# Reading the interface between a small binder and recombinase RecB

Target, recombinase RecB from Thermocladium (possibly one domain of it): MKCDIVVVVNNVSSVTRLLDFVKMIYGFGVRNLVLTRVYGAAAQQGIGEAFKVALKYSSSLLVLPDVSDAINLLVPDKIIVLKRRGEASTDLMSAVEGAGKIMIIVDGSDQETRAPNSIAAYSTQFNVGGLAMLAIGLDKLMQCLNNS

Starting binder, a 94-residue miniprotein: DEEEEEEEIRKIDGFYVRIIYTKDKGGGFDLLRITIPPNEDSDEDEYLIFRIYLGKSNMPKKDDGEVDFDEIFKMFYKLIRARIERYKEEEENQ

Computed backbone of the complex, before any changes:
Amino acid sequence: MKCDIVVVVNNVSSVTRLLDFVKMIYGFGVRNLVLTRVYGAAAQQGIGEAFKVALKYSSSLLVLPDVSDAINLLVPDKIIVLKRRGEASTDLMSAVEGAGKIMIIVDGSDQETRAPNSIAAYSTQFNVGGLAMLAIGLDKLMQCLNNS
Amino acid sequence: DEEEEEEEIRKIDGFYVRIIYTKDKGGGFDLLRITIPPNEDSDEDEYLIFRIYLGKSNMPKKDDGEVDFDEIFKMFYKLIRARIERYKEEEENQ
Repeated sequence: MKCDIVVVVNNVSSVTRLLDFVKMIYGFGVRNLVLTRVYGAAAQQGIGEAFKVALKYSSSLLVLPDVSDAINLLVPDKIIVLKRRGEASTDLMSAVEGAGKIMIIVDGSDQETRAPNSIAAYSTQFNVGGLAMLAIGLDKLMQCLNNS
Repeated sequence: DEEEEEEEIRKIDGFYVRIIYTKDKGGGFDLLRITIPPNEDSDEDEYLIFRIYLGKSNMPKKDDGEVDFDEIFKMFYKLIRARIERYKEEEENQ
């Protein structure tokens, strides 16, 4: 089964953290990335660098103000907010089952991100922060897609 | 051309919505600014609804290579309307 994945990273204020997300996401082979609520140094200095990375990976990058803007623009079939195990209703692989276009939202500052009509899912039992949770989730997702 | 800025204004839900396209400043992306000016002819914008950074391959183009504002307004229409509705609701609740 083939899934169409877009990742949204919400709430990033540090250039280093922004670029860590961008490089990791494209490194796993995700081609569609949205950054929302980009603030501070990330907004002033990080966006241009993120586009240089996107160009290097021949991949899509959008920068939008808020998560709702990403949803209204891209109209995904499923909206998944990646959360800690205790805050989630299901595991990530169950959440994506049978979906066509999947939007995976992670908070870039380990804060709460809300999205309408979303499923809260976990990628790991451990509390390891958003960057690691997303990396673990993408590793599982991309291995599954590659085996089909 | 080394740089270009193009714009188009349309009326959506009773608001004038201006989309300003800025082509290629050497950064690998193009910029769209979506704004609500106070009237159709104003050079000044009262609000910047949002700034969108796009890779060049994501920018709608006509067959001759010019930017396709019809497609841009279609592409972002739902997003623009959602932002206008939020603004209206905030004004009504004050």

## The site

The target surface combined a greasy strand, Ser60 to Leu64, with two helical patches. One patch held Ile47, Gly48, Phe51 and Ala54; the other held Ser68, Asp69, Asn72 and Leu73. Loop residues such as Ser59, Pro65 and Asp66 lay between these elements.

The starting binder met this surface with two strands and a helix. Its Phe29, on strand 3, sat against the target's Gly48 and Phe51. On strand 4, Phe50 covered Pro65, Ile52 met Leu64, Tyr53 reached Ile47, Phe51 and Val63, and Leu54 met Leu62. In the following loop, Asn58 hydrogen-bonded to Ser60. On the binder's helix, Phe76 lay on Leu73, Lys78 on Asn72 and Leu79 on Asp69, while Arg83 formed a salt bridge with Asp69 and Arg86 hydrogen-bonded to Ser68.

The structures and binding outcomes described here are computed, not measured, and any of them may be mistaken. Each step changed the binder only and was compared with the template, the best design so far.

## The loops, strand 4 and the helix

The first step changed two loop residues, glycine 28 to aspartate and asparagine 58 to methionine. Together they appeared to impair binding to the target severely, and the template stayed as it was. Gly28 had only grazed the target's Phe51, whereas Asn58 had held Ser60 by a hydrogen bond. The model settled on no reliable placement for the variant, so its new contacts could not be read. Methionine cannot replace that hydrogen bond, which may have contributed, but the pair was not separated.

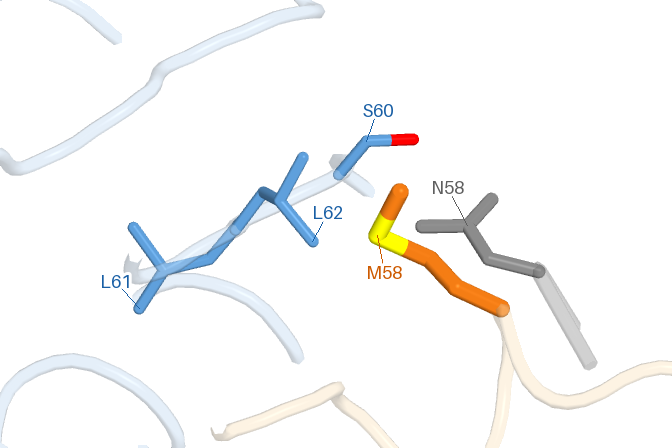
Close-up of asparagine 58 to methionine, with the old side chain in gray, the new one in orange and the target's Ser60, Leu61 and Leu62 in blue. Here and below, any dashes link polar atoms that lie close in one sampled model; the discussion ignores those that don't recur across predictions.

The next step changed arginine 51 to methionine on strand 4 and arginine 83 to alanine on the helix. The predicted change in binding was a large decrease, and neither change was kept. Arg51 had made only slight contact with the target's Val63, but Arg83 had carried the salt bridge to Asp69. Alanine has no charge with which to keep that bridge, a likely part of the loss, though the variant's pose was too uncertain to show it.

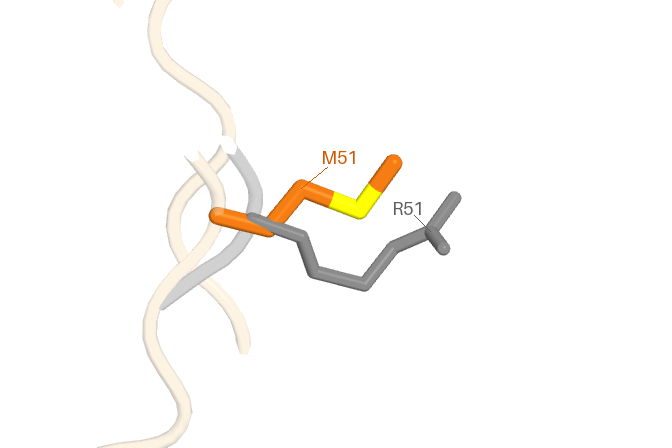
Close-up of arginine 51 to methionine, laid onto the earlier design's pose, with no target residue close enough to be drawn.

Three changes followed: arginine 51 to valine, lysine 78 to threonine and arginine 86 to asparagine. Carrying them, the binder was probably much weaker than the template, which was retained. Lys78 had lain along the target's Asn72, and Arg86 had hydrogen-bonded to Ser68. Both replacements are shorter, so lost reach on the helix is a plausible reason, but again no trustworthy pose emerged and the three effects remained tangled.

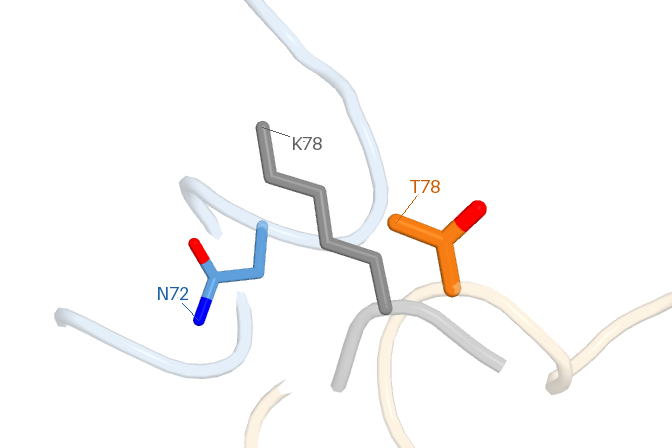
Close-up of lysine 78 to threonine, with the target's Asn72.

## Around Phe51 and Leu73

Phenylalanine 29 to histidine, a single change on strand 3, appeared to have essentially no effect on binding to the target. The template was left unchanged. Phe29 had rested on the target's Gly48 and Phe51; His29 kept Phe51 and gave up Gly48. Histidine is also aromatic, which may be why it served about as well beside Phe51.

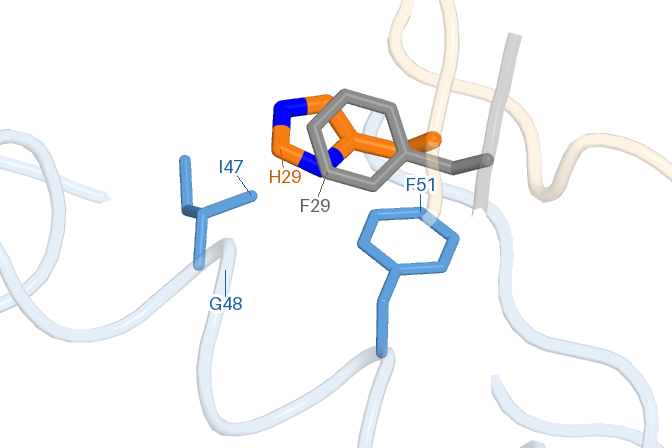
Close-up of phenylalanine 29 to histidine, with the target's Ile47, Gly48 and Phe51.

The following step paired isoleucine 49 to alanine, on strand 4, with phenylalanine 76 to asparagine, on the helix. A large decrease in binding was predicted, and both were dropped. Ile49 had no steady contact with the target, while Phe76 had covered Leu73. Polar asparagine is a poor partner for leucine, so its arrival probably hurt, although the variant had no dependable pose and alanine 49 may also have mattered.

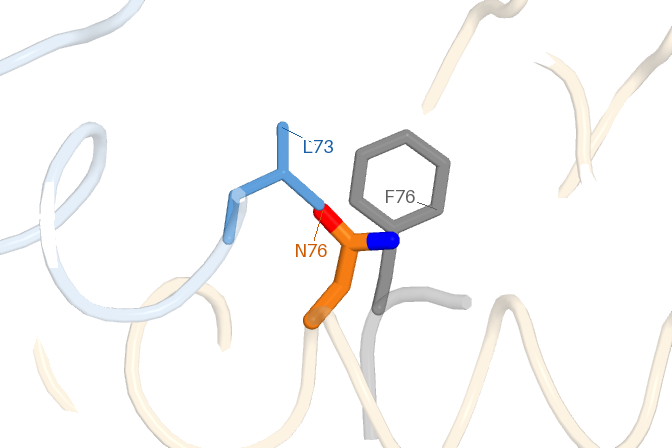
Close-up of phenylalanine 76 to asparagine, with the target's Leu73.

## Strand 4 against Ser59 to Leu62

Glycine 55 to asparagine, on strand 4, was combined with tyrosine 77 to leucine and lysine 78 to arginine on the helix. With all three, the binder was probably stronger than the template, and they were carried forward together. Gly55 had merely brushed the target's Phe51 and Leu61. Asn55 lay against Phe51 and Ser60, and its side chain hydrogen-bonded to the backbone of Ser59 and Leu61. Arg78 kept the contact with Asn72, and position 77 touched nothing steadily before or after. The new polar contacts at 55 are the likeliest source of the gain, though the changes were not tested singly.

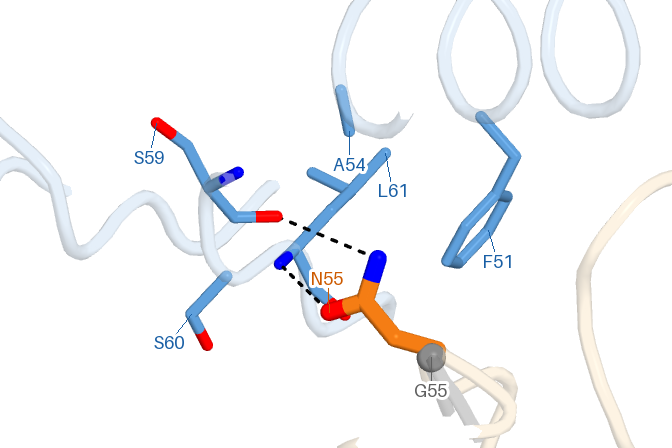
Close-up of glycine 55 to asparagine, with the target's Phe51, Ala54, Ser59, Ser60 and Leu61.

On this new template, arginine 51 to lysine, leucine 54 to lysine and arginine 83 to glutamine were tried together. They appeared to impair binding to the target badly, and none was retained. Lys51 settled on the target's Leu62, and Lys54 moved from light contact with Phe51, Leu61 and Leu62 to Ser58. Gln83 lost the salt bridge with Asp69 and only skimmed Pro65, while the unchanged Arg78 lost Asn72. Uncharged glutamine could not preserve the bridge, which probably accounts for some of the damage.

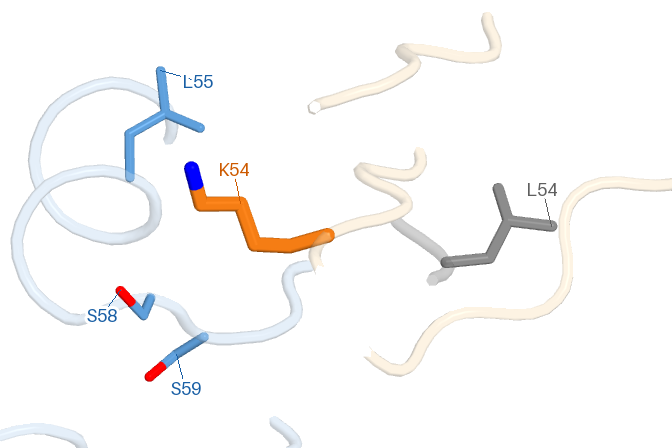
Close-up of leucine 54 to lysine, the old binder laid onto the new pose, with the target's Leu55, Ser58 and Ser59.

## The Asp69 helix and the glycine loop

Two helix changes came next, leucine 79 to histidine and alanine 82 to threonine. Their predicted effect was a large decrease in binding, and the template stood. Leu79 had rested on the target's Asp69, and Ala82 had lightly touched Asn72. Both replacements are bulkier than alanine or more polar than leucine, so a disturbed fit is possible, but the variant's placement was too unsure to show which change did harm.

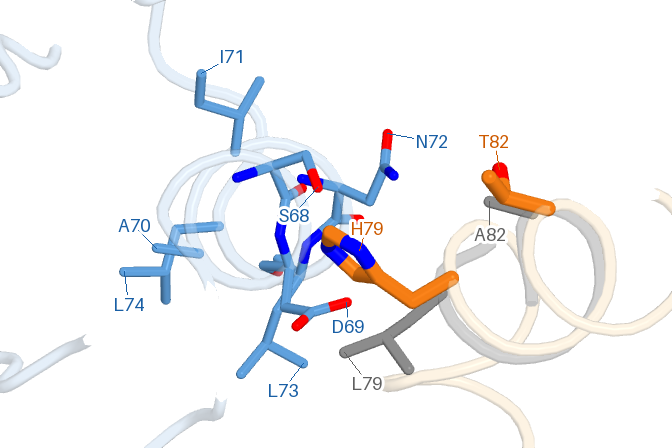
Close-up of leucine 79 to histidine and alanine 82 to threonine, laid onto the earlier design's pose, with the target's Ser68, Asp69, Ala70, Ile71, Asn72, Leu73 and Leu74.

Glycine 27 to leucine was then made alone, in the loop before strand 3. Carrying it, the binder was probably far weaker than the template, and the glycine was kept. Gly27 had sat lightly near the target's Gly48, Phe51 and Lys52. Leucine is much larger, and the spot may have no room for it; the model offered no firm pose to confirm this.

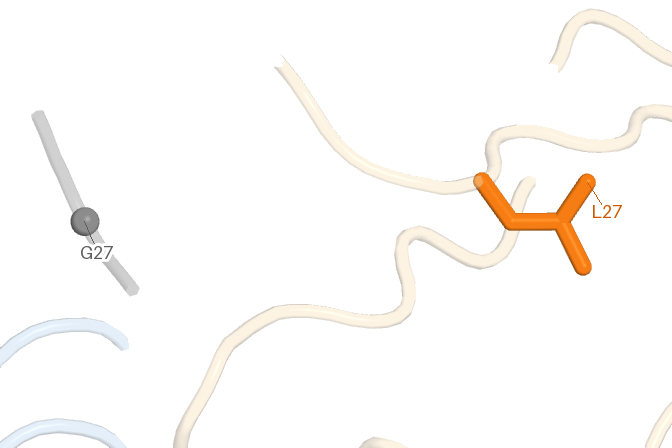
Close-up of glycine 27 to leucine, laid onto the earlier design's pose, with no target residue close enough to be drawn.

## Positions 55 and 58

Glycine 28 to aspartate returned, now with asparagine 55 to leucine. The pair appeared to impair binding to the target strongly, and the template did not change. Asp28 lay against the target's Leu55. The binder's new Leu55 merely grazed Ser59, where Asn55 had held Phe51, Ser60 and two backbone hydrogen bonds. Leucine cannot make those bonds with its side chain, a probable cause, though Asp28 may share the blame.

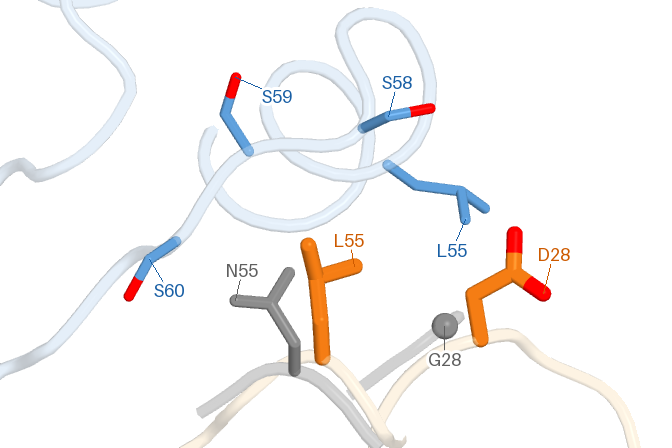
Close-up of asparagine 55 to leucine and glycine 28 to aspartate, the old binder laid onto the new pose, with the target's Leu55, Ser58, Ser59 and Ser60.

Asparagine 55 to alanine was next joined by arginine 78 to proline. The predicted change in binding was again a large decrease, and both were discarded. Asn55 had supplied the contacts just described, and Arg78 had lain along Asn72. Alanine has no polar group to restore the hydrogen bonds, and that may explain part of the loss. Proline within the helix could also have done harm, and the unreliable pose did not settle the matter.

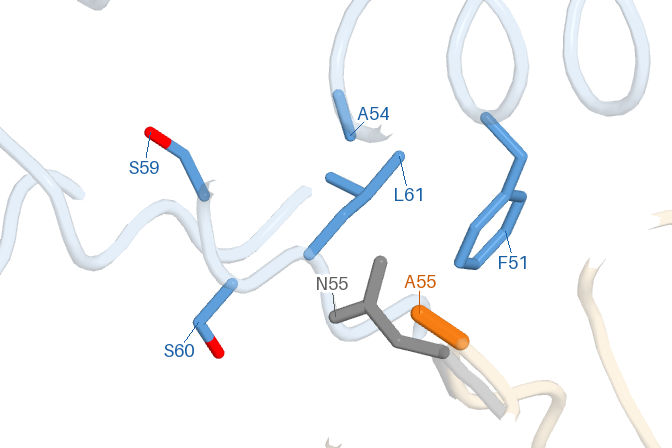
Close-up of asparagine 55 to alanine, laid onto the earlier design's pose, with the target's Phe51, Ala54, Ser59, Ser60 and Leu61.

Arginine 51 to proline, on strand 4, was combined with asparagine 58 to methionine, in the loop beyond it. With this pair the binder was probably stronger than the template, and both changes were carried forward. Pro51 kept light contacts with the target's Val63 and Pro65 and added one with Leu64. Met58 exchanged the hydrogen bond to Ser60 for contact with Leu62. A nonpolar side chain suits leucine, which may have helped, but the two contributions were not isolated.

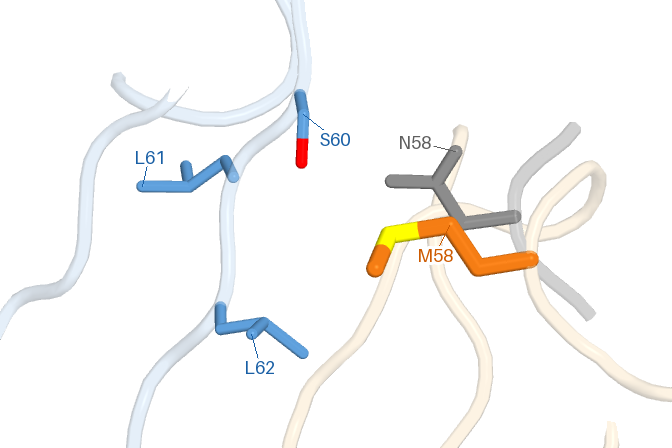
Close-up of asparagine 58 to methionine, with the target's Ser60, Leu61 and Leu62.

## Phe29 and its neighbors

The next step changed glycine 28 to threonine, phenylalanine 29 to methionine and arginine 86 to phenylalanine. Together they appeared to impair binding to the target, a plain loss rather than a severe one, and the template was retained. Thr28 lightly touched Gly48, Phe51, Lys52 and Leu55 of the target, and Met29 covered Ile47, Gly48 and Phe51. Phe86 lost Arg86's slight contact with Asp66. Removing a positive charge near that aspartate may have cost something, but the contacts gained elsewhere leave the result only partly explained.

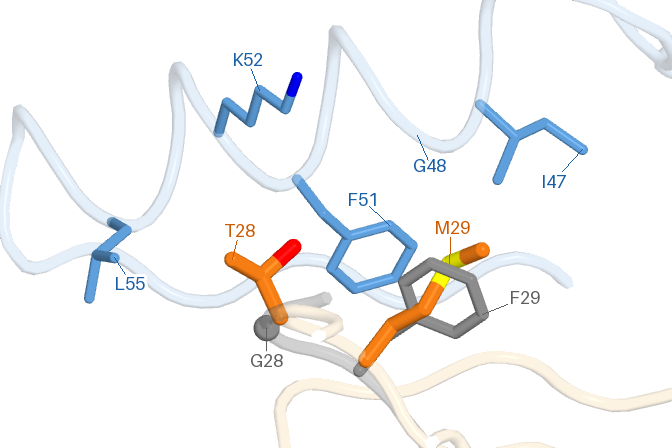
Close-up of phenylalanine 29 to methionine and glycine 28 to threonine, with the target's Ile47, Gly48, Phe51, Lys52 and Leu55.

Phenylalanine 29 to leucine, arginine 78 to methionine and arginine 83 to tyrosine were then introduced together. A large decrease in binding was predicted, and none was kept. The template's residues had met Phe51, Asn72 and Asp69 respectively, the last through the salt bridge. Tyrosine lacks arginine's positive charge, so losing that bridge is a likely contributor, but without a convincing pose the three could not be told apart.

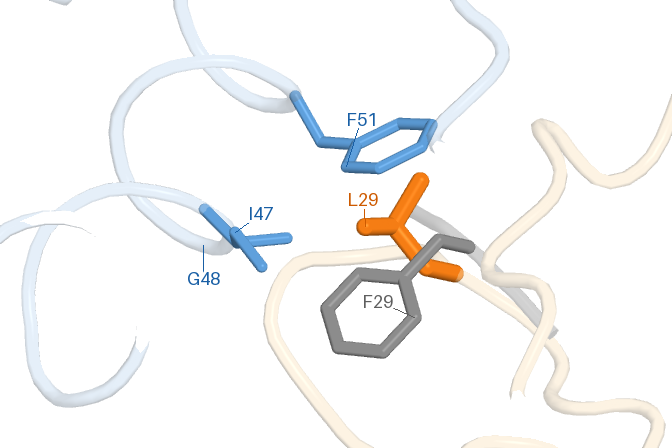
Close-up of phenylalanine 29 to leucine, laid onto the earlier design's pose, with the target's Ile47, Gly48 and Phe51.

Phenylalanine 29 to methionine was also tried alone. Carrying it, the binder was probably no different from the template, which kept its phenylalanine. Met29 held the target's Phe51 and added Gly48. Both side chains are large and nonpolar, which may be why they were interchangeable here. The earlier loss with methionine 29 therefore probably owed more to its companions, or to the combination.

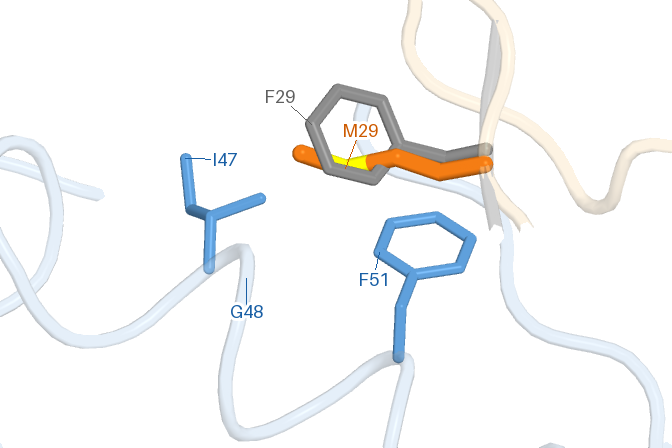
Close-up of phenylalanine 29 to methionine, with the target's Ile47, Gly48 and Phe51.

## Arg83 and the Pro65 edge

Arginine 83 to serine was a single change on the helix. It appeared to impair binding to the target severely, and arginine was kept. Arg83 had bridged to the target's Asp69; Ser83 had no lasting contact at all. Serine is short and uncharged, so loss of the salt bridge is the natural inference, this time with no other change to confuse it.

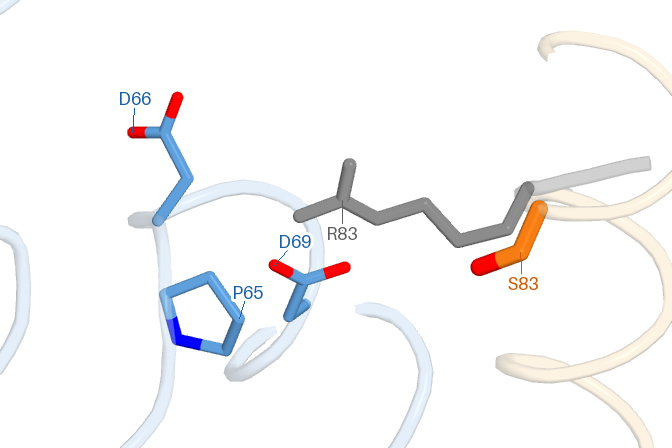
Close-up of arginine 83 to serine, with the target's Pro65, Asp66 and Asp69.

Phenylalanine 50 to valine, on strand 4, was also made alone. An increase in binding was predicted, and valine joined the template. Phe50 had lain against the target's Pro65, and so did Val50. The contacts therefore do not explain the gain; valine's smaller size may simply have suited the spot better.

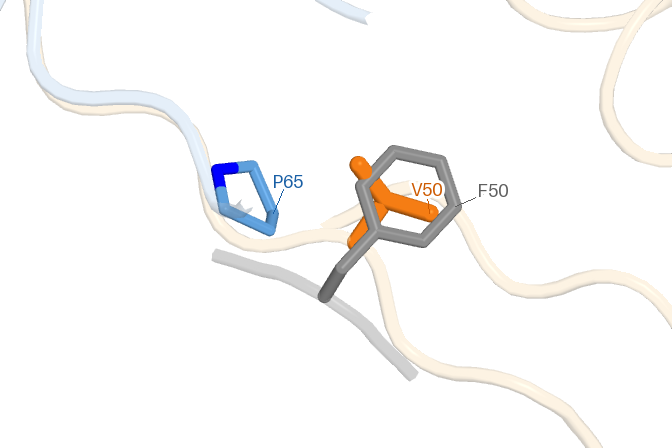
Close-up of phenylalanine 50 to valine, with the target's Pro65.

Arginine 83 to methionine was tested by itself on that template. With it, the binder was probably far weaker, and the change was rejected. Met83 had no steady contact in place of the salt bridge with Asp69, and the binder's Tyr53 also lost its contact with Ile47. Methionine is long but uncharged, which suggests that length alone cannot do arginine's work here.

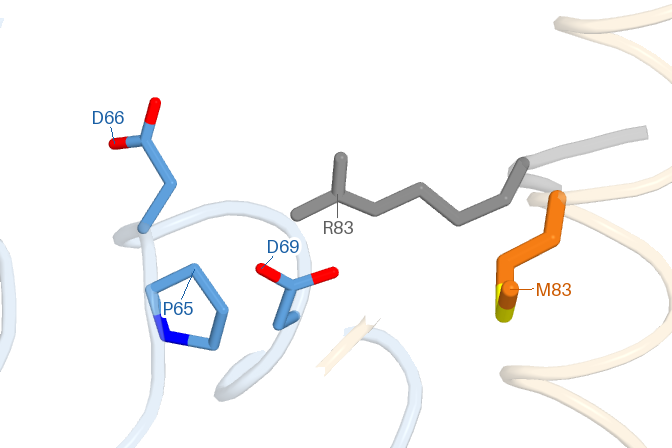
Close-up of arginine 83 to methionine, with the target's Pro65, Asp66 and Asp69.

## The final design

The template with valine 50 remained the best design at the end of the run. It also carried proline 51, asparagine 55, methionine 58, leucine 77 and arginine 78, and was predicted to bind far better than the starting binder.

Final binder: DEEEEEEEIRKIDGFYVRIIYTKDKGGGFDLLRITIPPNEDSDEDEYLIVPIYLNKSMMPKKDDGEVDFDEIFKMFLRLIRARIERYKEEEENQ

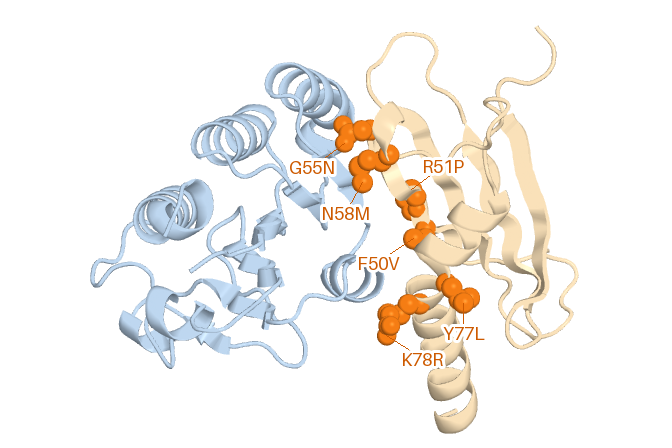
The whole final complex, with the target in pale blue, the binder in pale orange and the side chains that differ from the start as orange spheres.

## What this target wants from a binder

The predictions favor, above all, a positive charge facing the target's Asp69. Arginine 83 supplied it, and every replacement tried there accompanied a large predicted loss, including serine and methionine on their own.

Beside Ser59 to Leu61, they favor a polar side chain that can hydrogen-bond to the target's backbone. Asparagine 55 did this; leucine and alanine fared badly, though each had a companion change. Facing Leu62, methionine 58 looks suitable alongside proline 51, but it failed in an earlier pairing with aspartate 28, so its own worth is unsettled.

Against Pro65, a compact nonpolar residue such as valine 50 is preferred to phenylalanine. Against Phe51, position 29 is more forgiving: phenylalanine, histidine and methionine were predicted to be about equal, while leucine was seen only in a failed combination. Tyr53 and Ile52 were never changed, so their contacts with the strand and Phe51 are best kept but remain untested.

On the helix, it seems prudent to keep Phe76 on Leu73, Leu79 on Asp69, and a long basic residue at 78 along Asn72, though replacements there were tested only in combination. The glycine loop is best left small: leucine 27 alone was predicted to be very harmful, and changes at glycine 28 appeared only in losing groups. What to avoid, then, is giving up the charge at 83, losing the hydrogen bonds at 55, or adding bulk at glycine 27.